A minibinder against a Lactobacillales aspartate/glutamate racemase family protein

The target was an aspartate/glutamate racemase family protein from Lactobacillales. The site was an exposed strand flanked by helices and loops, with a largely hydrophobic centre and several basic residues around the rim. All structures and binding outcomes here were predicted by computation, and none came from an assay.

Target sequence: MVIEAAKKLEKKGVRAIVGACGYFNHIQEQVRDAVAVPVYLSSVLQIPLIKMGLKPDQKIAVLVADGEGASADFFAKTNASISDCIVKEIGSLDSFAPIRYNKPFLDNGRLKSDLVAVVQDLQANHPEIGAILLECSDLPPYAAALHRETGLPVFDFTTLINWGHSAVVRREFYGYM

Starting binder sequence, 63 residues: MPYYVVDANGNLFWLTKDELLAPNDYFYVEQDEDGDFDVFALDGRFLAKTDKDGFLVAFADNN

Computed backbone of the complex, before any changes:
């Protein structure tokens, strides 16, 4: 299914493919091998690079919609250890219910406030947190508030997409060159 | 599932399906026979393709 979708996209002559769902990390290698262009299926692929920028005793707060899938095996597929992460499930928040249950109305202000409160509580209880990763593709709209209210760098699908996009959409410099 | 679009200027959009298909001043979209979305700059240059469910985004280069 995901392999067939990636092959269809590739036929249009694209140069890179980025996936919006953290769960796709389980099939990263299979999709990578099925197509001719670089593939980055999950925001969690950024964890090794994020870790390289942190001190050895620091950890990454990883916000997930479903904690059941965020196993040690899941993280190992990105060459990461779950021991480098503080995993927090946010899928049980009442304010997240419209996303989780596909309901017609989402109170964005309430969800934003709840997510800020969750991460501030994590920060207070885990001073070793040095970065936030939003695994769930529905959370990027809240990244700016999370950064503002914690002072921590926030990584998500949008940081992955901008990184991948910048590598294939190059522009010439002006001036010295 | 939201749809992520990067326009010709590098602006990033997080959109519902209705917002993706609505007219705007940054890009336009055509849906193909498989239901996937082709994204174009306003001048007609192909920028990107996303699958019908918004799970994958693929980029054209600017060459």

In the starting design, binder residues Phe55, Val57 and Phe59 made backbone hydrogen bonds along the target from Arg15 to Ala20. Binder Leu56 and Ala58 faced target Leu9 and Ile17, while binder Val57 and Phe59 faced the helix carrying target Ile161. Every mutation below was in the binder, and each design was made from, and compared with, the best design so far.

In silico, Leu56Tyr left affinity for the target about unchanged. The leucine, in the binder's sixth strand, had nestled among target Val2, Ala5, Ala6, Leu9, Ile17 and Phe24, whereas the tyrosine kept only Leu9. A new salt bridge from binder Asp32 to target Lys8 may have compensated, but the contacts did not clearly explain the tolerance. The starting design was retained.

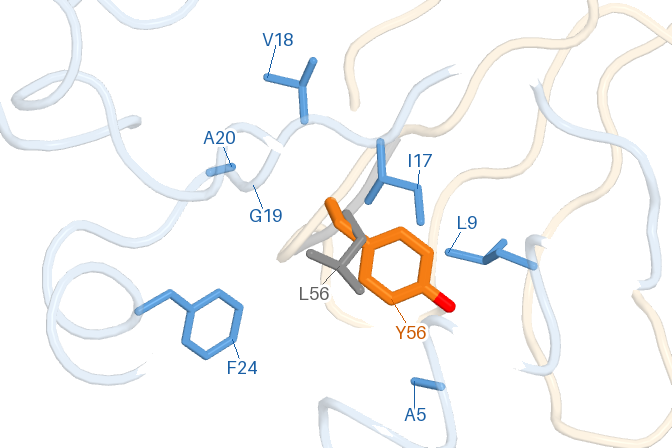
Leu56Tyr, with the old side chain in gray, the new one in orange, and target residues including Leu9, Ile17 and Phe24 in blue. Each close-up shows one of several predicted models, with close polar atoms joined by dashes; a bond that most other predictions lack is treated as absent in the text.

Binding to the target was examined for the Asp51Ser variant, and the prediction was a gain over the starting design. This loop position only grazed target Leu9 with either side chain, although binder Phe55 picked up a contact with target Cys21. Removing a charge near a hydrophobic surface may have helped the loop settle, but the local contacts showed no cause. Ser51 was carried forward.

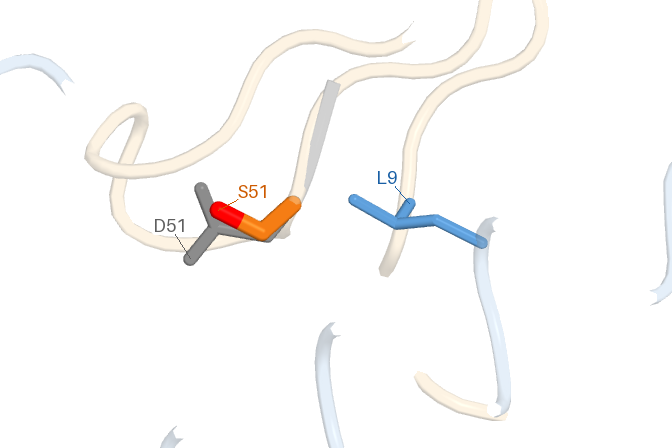
Asp51Ser, shown with target Leu9.

The Phe55Leu/Leu56Phe variant was predicted to bind less avidly than the best design so far. Binder Leu55 kept the backbone hydrogen bond to target Ala20 and the contact with Phe24, but lost Cys21. Binder Phe56 reached target Val2 and Leu41 while giving up Ala5, Ala6 and Ile17. The ring may have fitted this hollow less well, though neither mutation was tested alone. Both were dropped.

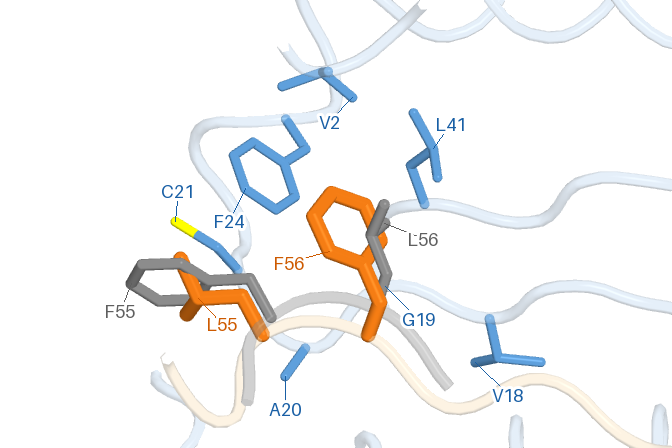
Phe55Leu/Leu56Phe, with target Val2, Ala20, Cys21, Phe24 and Leu41.

Upon Asn62Asp, the complex was predicted to form less readily. The asparagine, near the binder's C-terminus, had rested against target Val169 and hydrogen-bonded to the backbone of target Arg170. Aspartate kept the packing but lost the bond, probably because a carboxylate cannot donate a hydrogen bond as an amide can. Asn62 stayed.

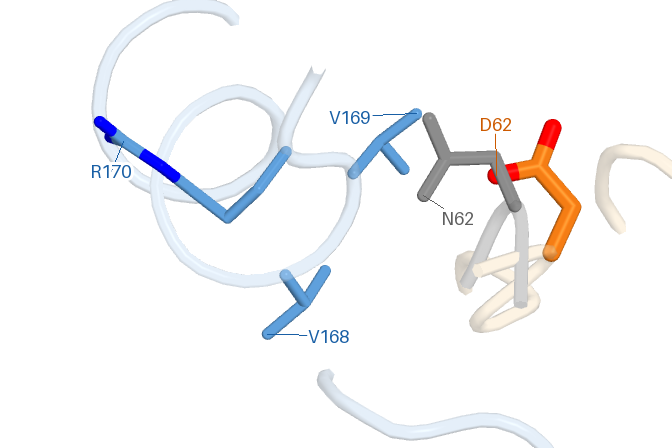
Asn62Asp, beside target Val168, Val169 and Arg170.

The Asn9Asp/Lys49Ala variant was expected to leave the binder far better able to bind the target. Loop position 9 kept its backbone hydrogen bond to target Arg171. In the fifth strand, binder Lys49 had lain against target Leu9 and Lys12, and the alanine touched only Lys12. Binder Asp32 gained a salt bridge to that lysine, and binder Leu12 reached target Asn162. Both mutations made the binder more negative, which plausibly suited the basic rim, but their shares could not be separated. Both were carried forward.

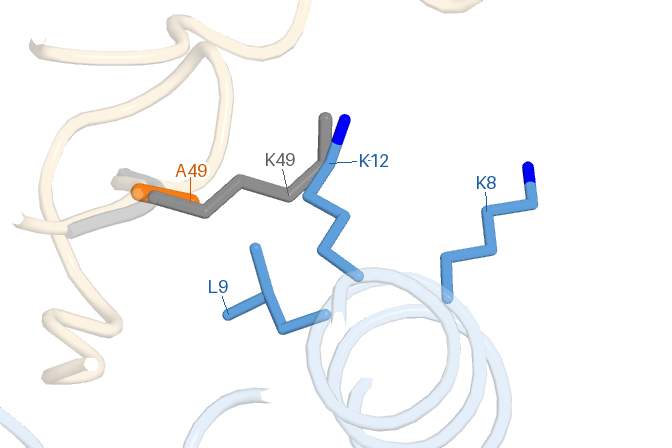
Lys49Ala, with target Lys8, Leu9 and Lys12.

In silico, Phe55Ser made little difference to affinity. Serine preserved this loop residue's backbone hydrogen bond with target Ala20 and still touched target Phe24, though not Cys21. Binder Tyr4 gained target Ala20, while binder Met1 and Leu12 lost target Ser137 and Asn162, respectively. The aromatic ring seemed dispensable, perhaps because the backbone did most of the work. The best design so far kept Phe55.

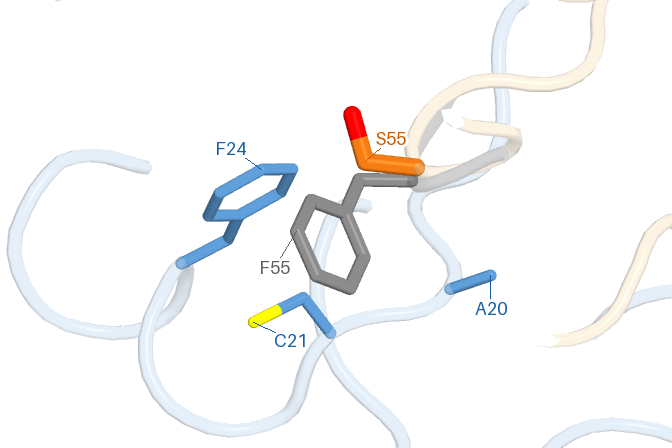
Phe55Ser, with target Ala20, Cys21 and Phe24.

For the Trp14Arg variant, computed binding showed a gain over the best design so far. The tryptophan in the second strand had simply leaned on target Pro141. Arginine kept that contact and added a salt bridge to target Asp138 and a hydrogen bond to the backbone of target Ser137. Its long stem and charged tip apparently suited this acidic spot, outweighing a few contacts lost elsewhere, including the bond from binder Asp9 to target Arg171. Arg14 was carried forward.

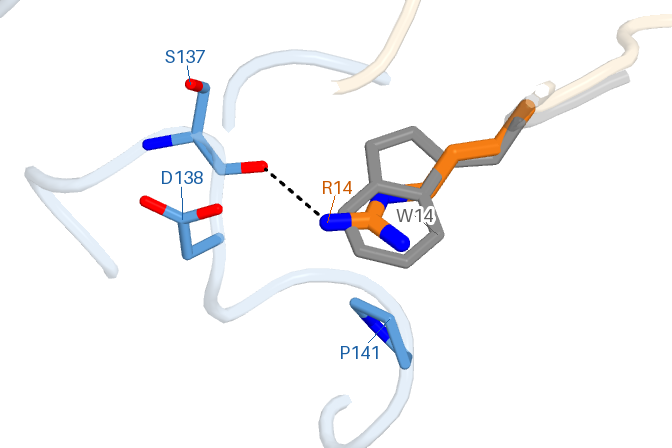
Trp14Arg, with target Ser137, Asp138 and Pro141.

The Ala58Tyr variant was predicted to bind far less avidly than the best design so far. Both side chains pointed from the sixth strand toward target Leu9, Val14 and Ile17. With tyrosine there, however, binder Leu56 lost target Ala6 and Leu9, and binder Ala49 lost target Lys12. The large ring probably wedged apart a closely fitted surface, despite new salt bridges from binder Asp32 and Asp36 to target Lys8. Ala58 was kept.

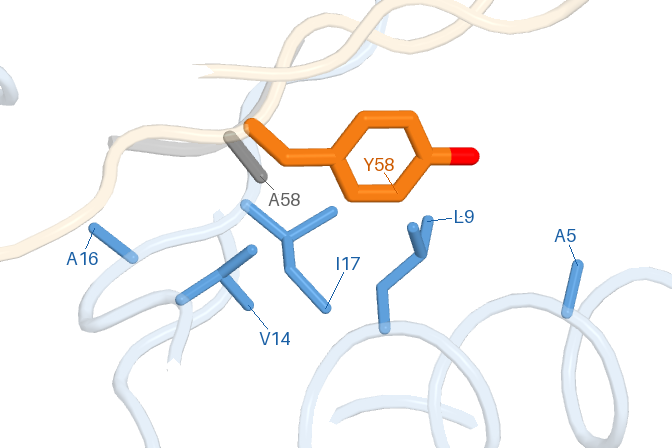
Ala58Tyr, among target Leu9, Val14 and Ile17.

Upon Val6Tyr/Ala58Val, the modelled complex formed far less readily. Binder Val6, in the first strand, had touched target His165. Tyrosine kept this, added packing with target Ile161, and hydrogen-bonded to both Ile161 and Asn162, but binder Tyr4 and Leu12 lost contacts on the same helix. Valine at 58 met the same target residues as alanine had. Crowding at either position could have been responsible, and neither mutation was kept.

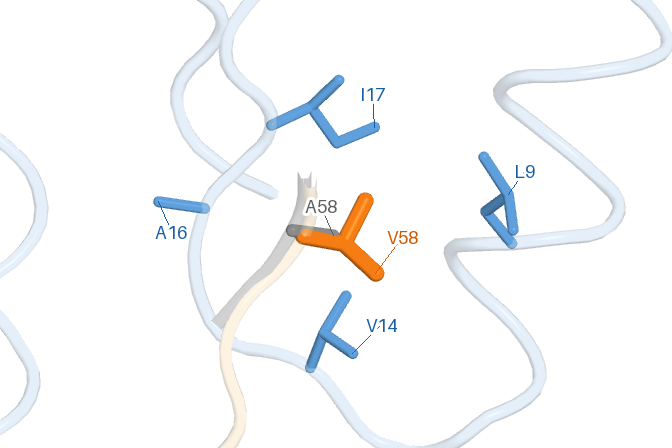
Ala58Val, with target Leu9, Val14, Ala16 and Ile17.

The Asn62Tyr variant was expected to leave the binder less able to bind the target. Like aspartate, tyrosine stayed against target Val169 but lost the hydrogen bond to the target Arg170 backbone. Binder Asn63 took up such a bond, while binder Asp61 lost its packing and salt bridge with target Arg15. Together, the two replacements suggested that a small amide held this tail in place best. Asn62 again stayed.

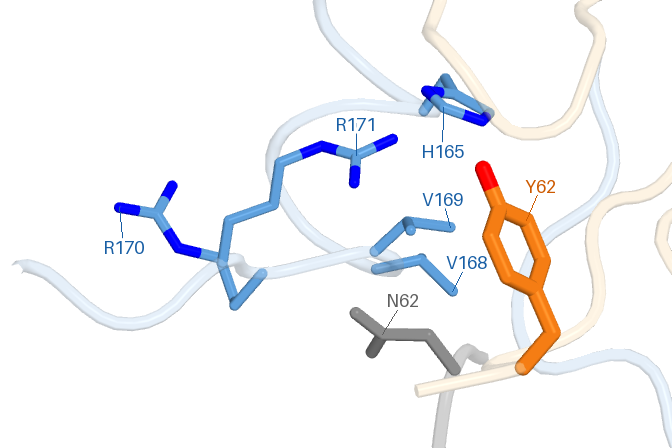
Asn62Tyr, near target His165, Val169, Arg170 and Arg171.

In silico, Phe55Ile/Ala60Ile lowered affinity for the target. Binder Ile55 kept target Ala20 and Phe24 and lost Cys21, just as the tolerated serine had. Loop residue Ala60 had only skimmed the target, whereas Ile60 pressed on target Gly13. Binder Phe46 also lost target Val14, and binder Leu56 lost target Phe24. Bulk at 60 was a plausible cause, but a branched side chain at 55 could also have contributed. The pair was set aside.

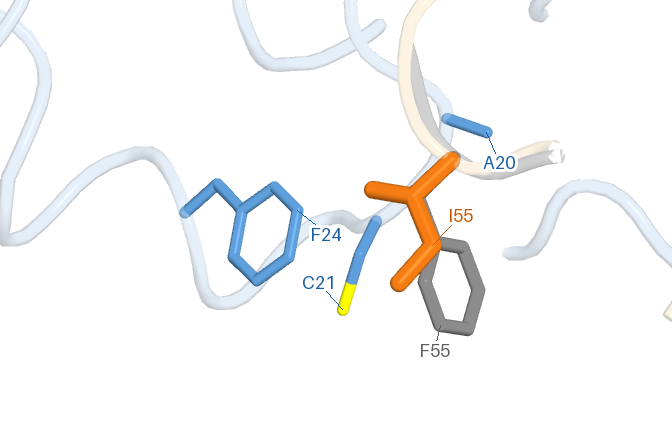
Phe55Ile, with target Ala20, Cys21 and Phe24.

Binding was examined for the Thr50Ile variant, and the prediction was rough parity with the best design so far. Either side chain at this fifth-strand position only brushed target Leu9, so the added hydrophobic surface probably had little to cover. Binder Asp36 gained a contact with target Leu9, and binder Val57 lost one with target Phe157. Thr50 was retained.

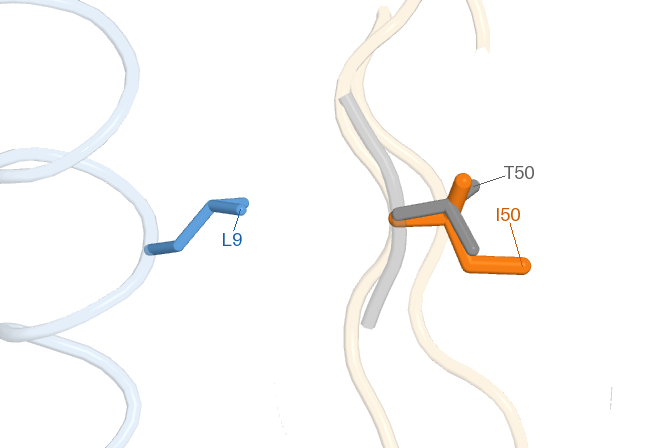
Thr50Ile, shown with target Leu9.

The Phe46Asp/Ala60Gly variant was predicted to bind far less avidly than the best design so far. From its loop, binder Phe46 had covered target Lys12 and Val14. Aspartate found no lasting contact, even with that lysine nearby. Glycine at 60 remained as peripheral as alanine, but neighbouring binder Phe59 and Asp61 each lost some packing. Loss of the aromatic cover, a more flexible backbone, or both could have caused the drop. Neither mutation was adopted.

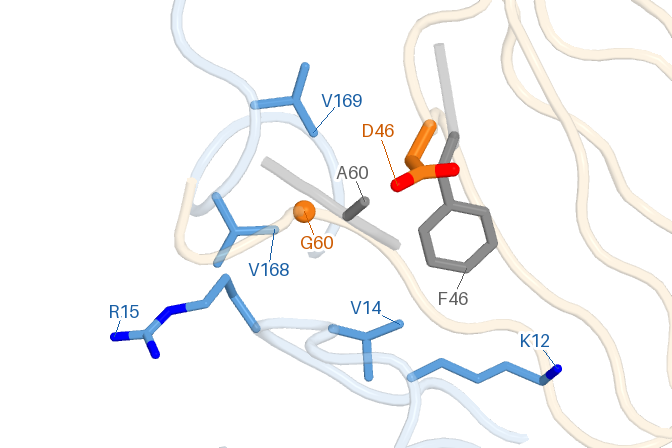
Phe46Asp/Ala60Gly, with target Lys12, Val14, Arg15, Val168 and Val169.

Upon Ala49Met, the complex was predicted to form less readily. Methionine reached target Leu9 as well as Lys12, as the original lysine had. Meanwhile binder Leu56 lost target Ala6 and Ile17, and binder Asp38 lost its packing against target Lys12. Since methionine is uncharged, the result suggested that length alone was a burden here, disturbing the residues around it. Ala49 stayed.

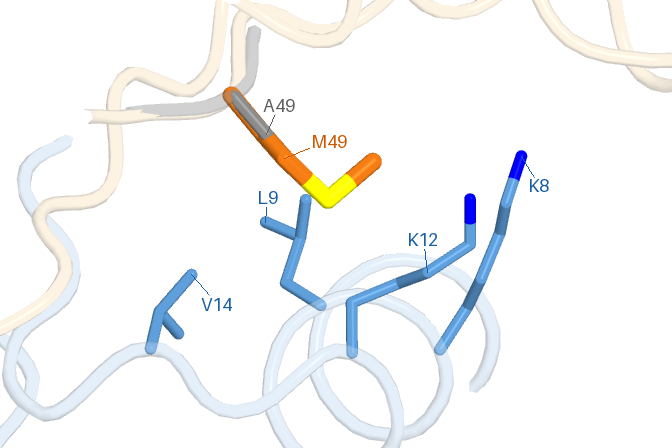
Ala49Met, with target Lys8, Leu9, Lys12 and Val14.

The Leu56Ala variant was expected to leave the binder far less able to bind the target. Leucine had filled the hollow between the target's first helix, Ile17 and Phe24, and alanine hardly reached the surface. Binder Arg14 also lost its hydrogen bond to target Ser137, and binder Val57 lost target Phe157. Given that tyrosine had been tolerated in the starting design, the position appeared to need a sizeable side chain, though not strictly leucine. Leu56 was kept.

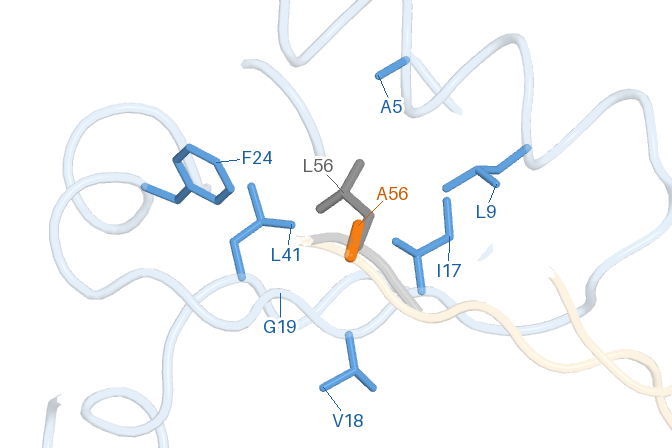
Leu56Ala, with target Ala5, Leu9, Ile17 and Phe24.

In silico, Leu12Ala/Ala60Tyr sharply lowered affinity for the target. Binder Leu12, in the second strand, had lain against target Thr158 and Ile161, and alanine left that helix almost untouched. Tyrosine at 60 made new contacts with target Lys12, Gly13 and Val14, but several polar links disappeared, including the salt bridge from binder Asp34 to target Lys8. A gap at one position and crowding at the other were both possible causes. Both mutations were discarded.

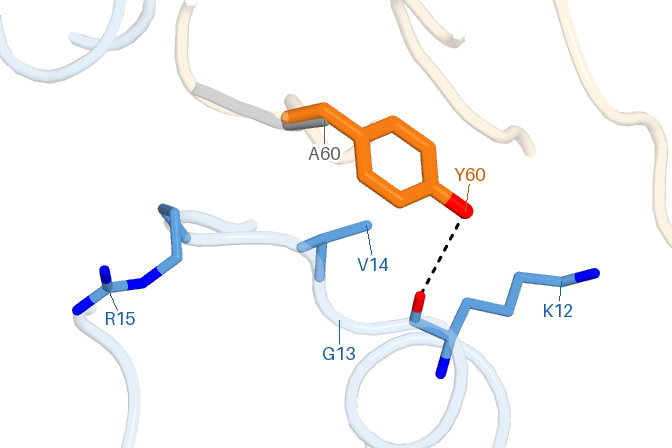
Ala60Tyr, with target Lys12, Gly13, Val14 and Arg15.

For the Leu12Tyr variant, computed binding showed a loss relative to the best design so far. Tyrosine met target Asn162 in place of Thr158 and Ile161, while binder Val57 and Phe59 lost target Phe157 and Val18, respectively. The longer, more polar side chain seemed unable to occupy the leucine's place on the helix. Leu12 was retained.

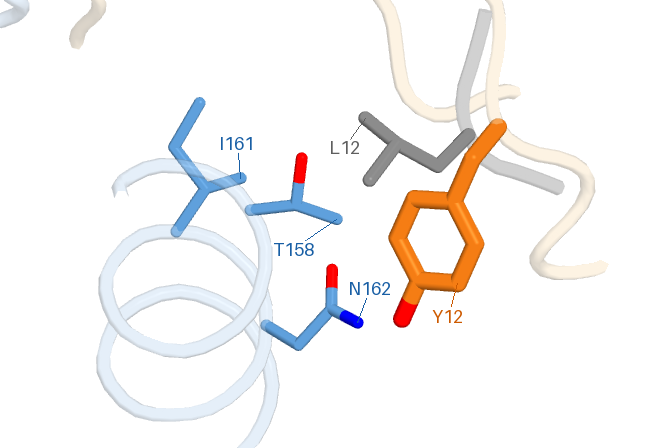
Leu12Tyr, with target Thr158, Ile161 and Asn162.

The Val6Phe/Leu56Phe variant was predicted to bind less avidly than the best design so far. Binder Phe6 added target Ile161 and Asn162 to the contact with His165, but binder Tyr4 and Leu12 both lost Ile161, as they had in the design containing Tyr6. Binder Phe56 kept most of the leucine's contacts, exchanging target Ala6 for Leu41. A ring at binder position 6 may have displaced its neighbours, though the effect was not isolated. Neither mutation was kept.

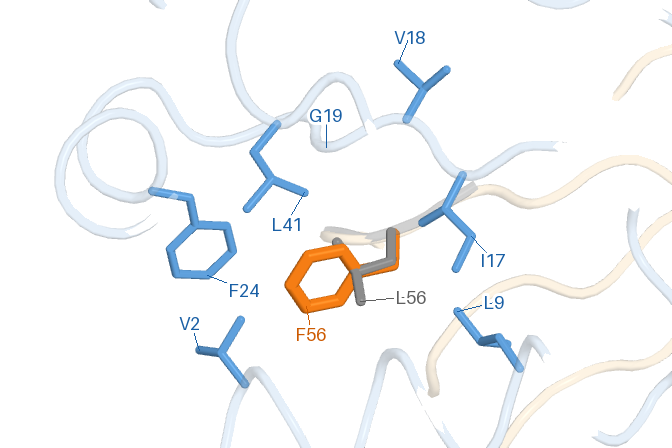
Leu56Phe, with target Val2, Leu9, Ile17, Phe24 and Leu41.

The best design overall carried Asn9Asp/Trp14Arg/Lys49Ala/Asp51Ser. It was predicted to bind far better than the starting design, and its interface was modelled with confidence.

Final binder sequence: MPYYVVDADGNLFRLTKDELLAPNDYFYVEQDEDGDFDVFALDGRFLAATSKDGFLVAFADNN

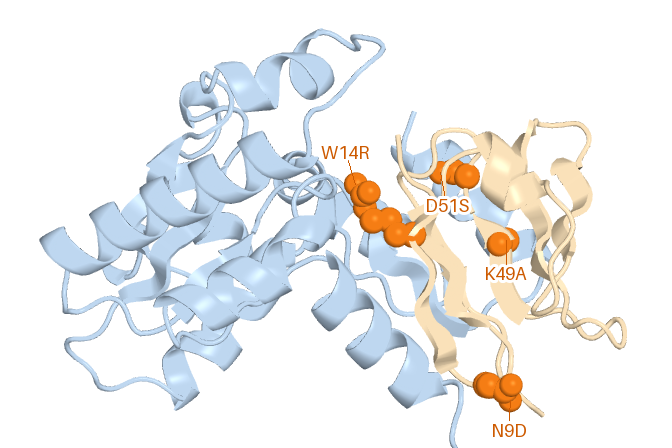
The whole final complex, with the target in pale blue, the binder in pale orange, and side chains that differ from the start as orange spheres.

Overall, the predictions favored a binder that paired its backbone at positions 55 to 59 with the target's exposed strand and set closely fitted hydrophobic side chains on either side. That meant a sizeable residue such as leucine at 56, a small alanine at 58, and leucine at 12 against target Thr158 and Ile161. Position 55 tolerated serine, while binder Tyr4, Val57 and Phe59 contributed contacts but were never varied. Keeping binder Val6, Phe46 and Ala60 was also favored, although that evidence came only from paired mutations.

At the rim, the predictions favored matching the local chemistry: arginine at 14 beside target Asp138, acidic residues facing target Lys8, Lys12 and Arg15, alanine at 49, serine over aspartate at 51, and asparagine at 62 for the target Arg170 backbone. They argued against adding bulk at binder positions 49 and 58, and less certainly at 6 and 60, as well as against trimming 56 to alanine or placing tyrosine at 12. Larger side chains often gained contacts of their own while their neighbours lost them, and such designs were generally predicted to bind more weakly.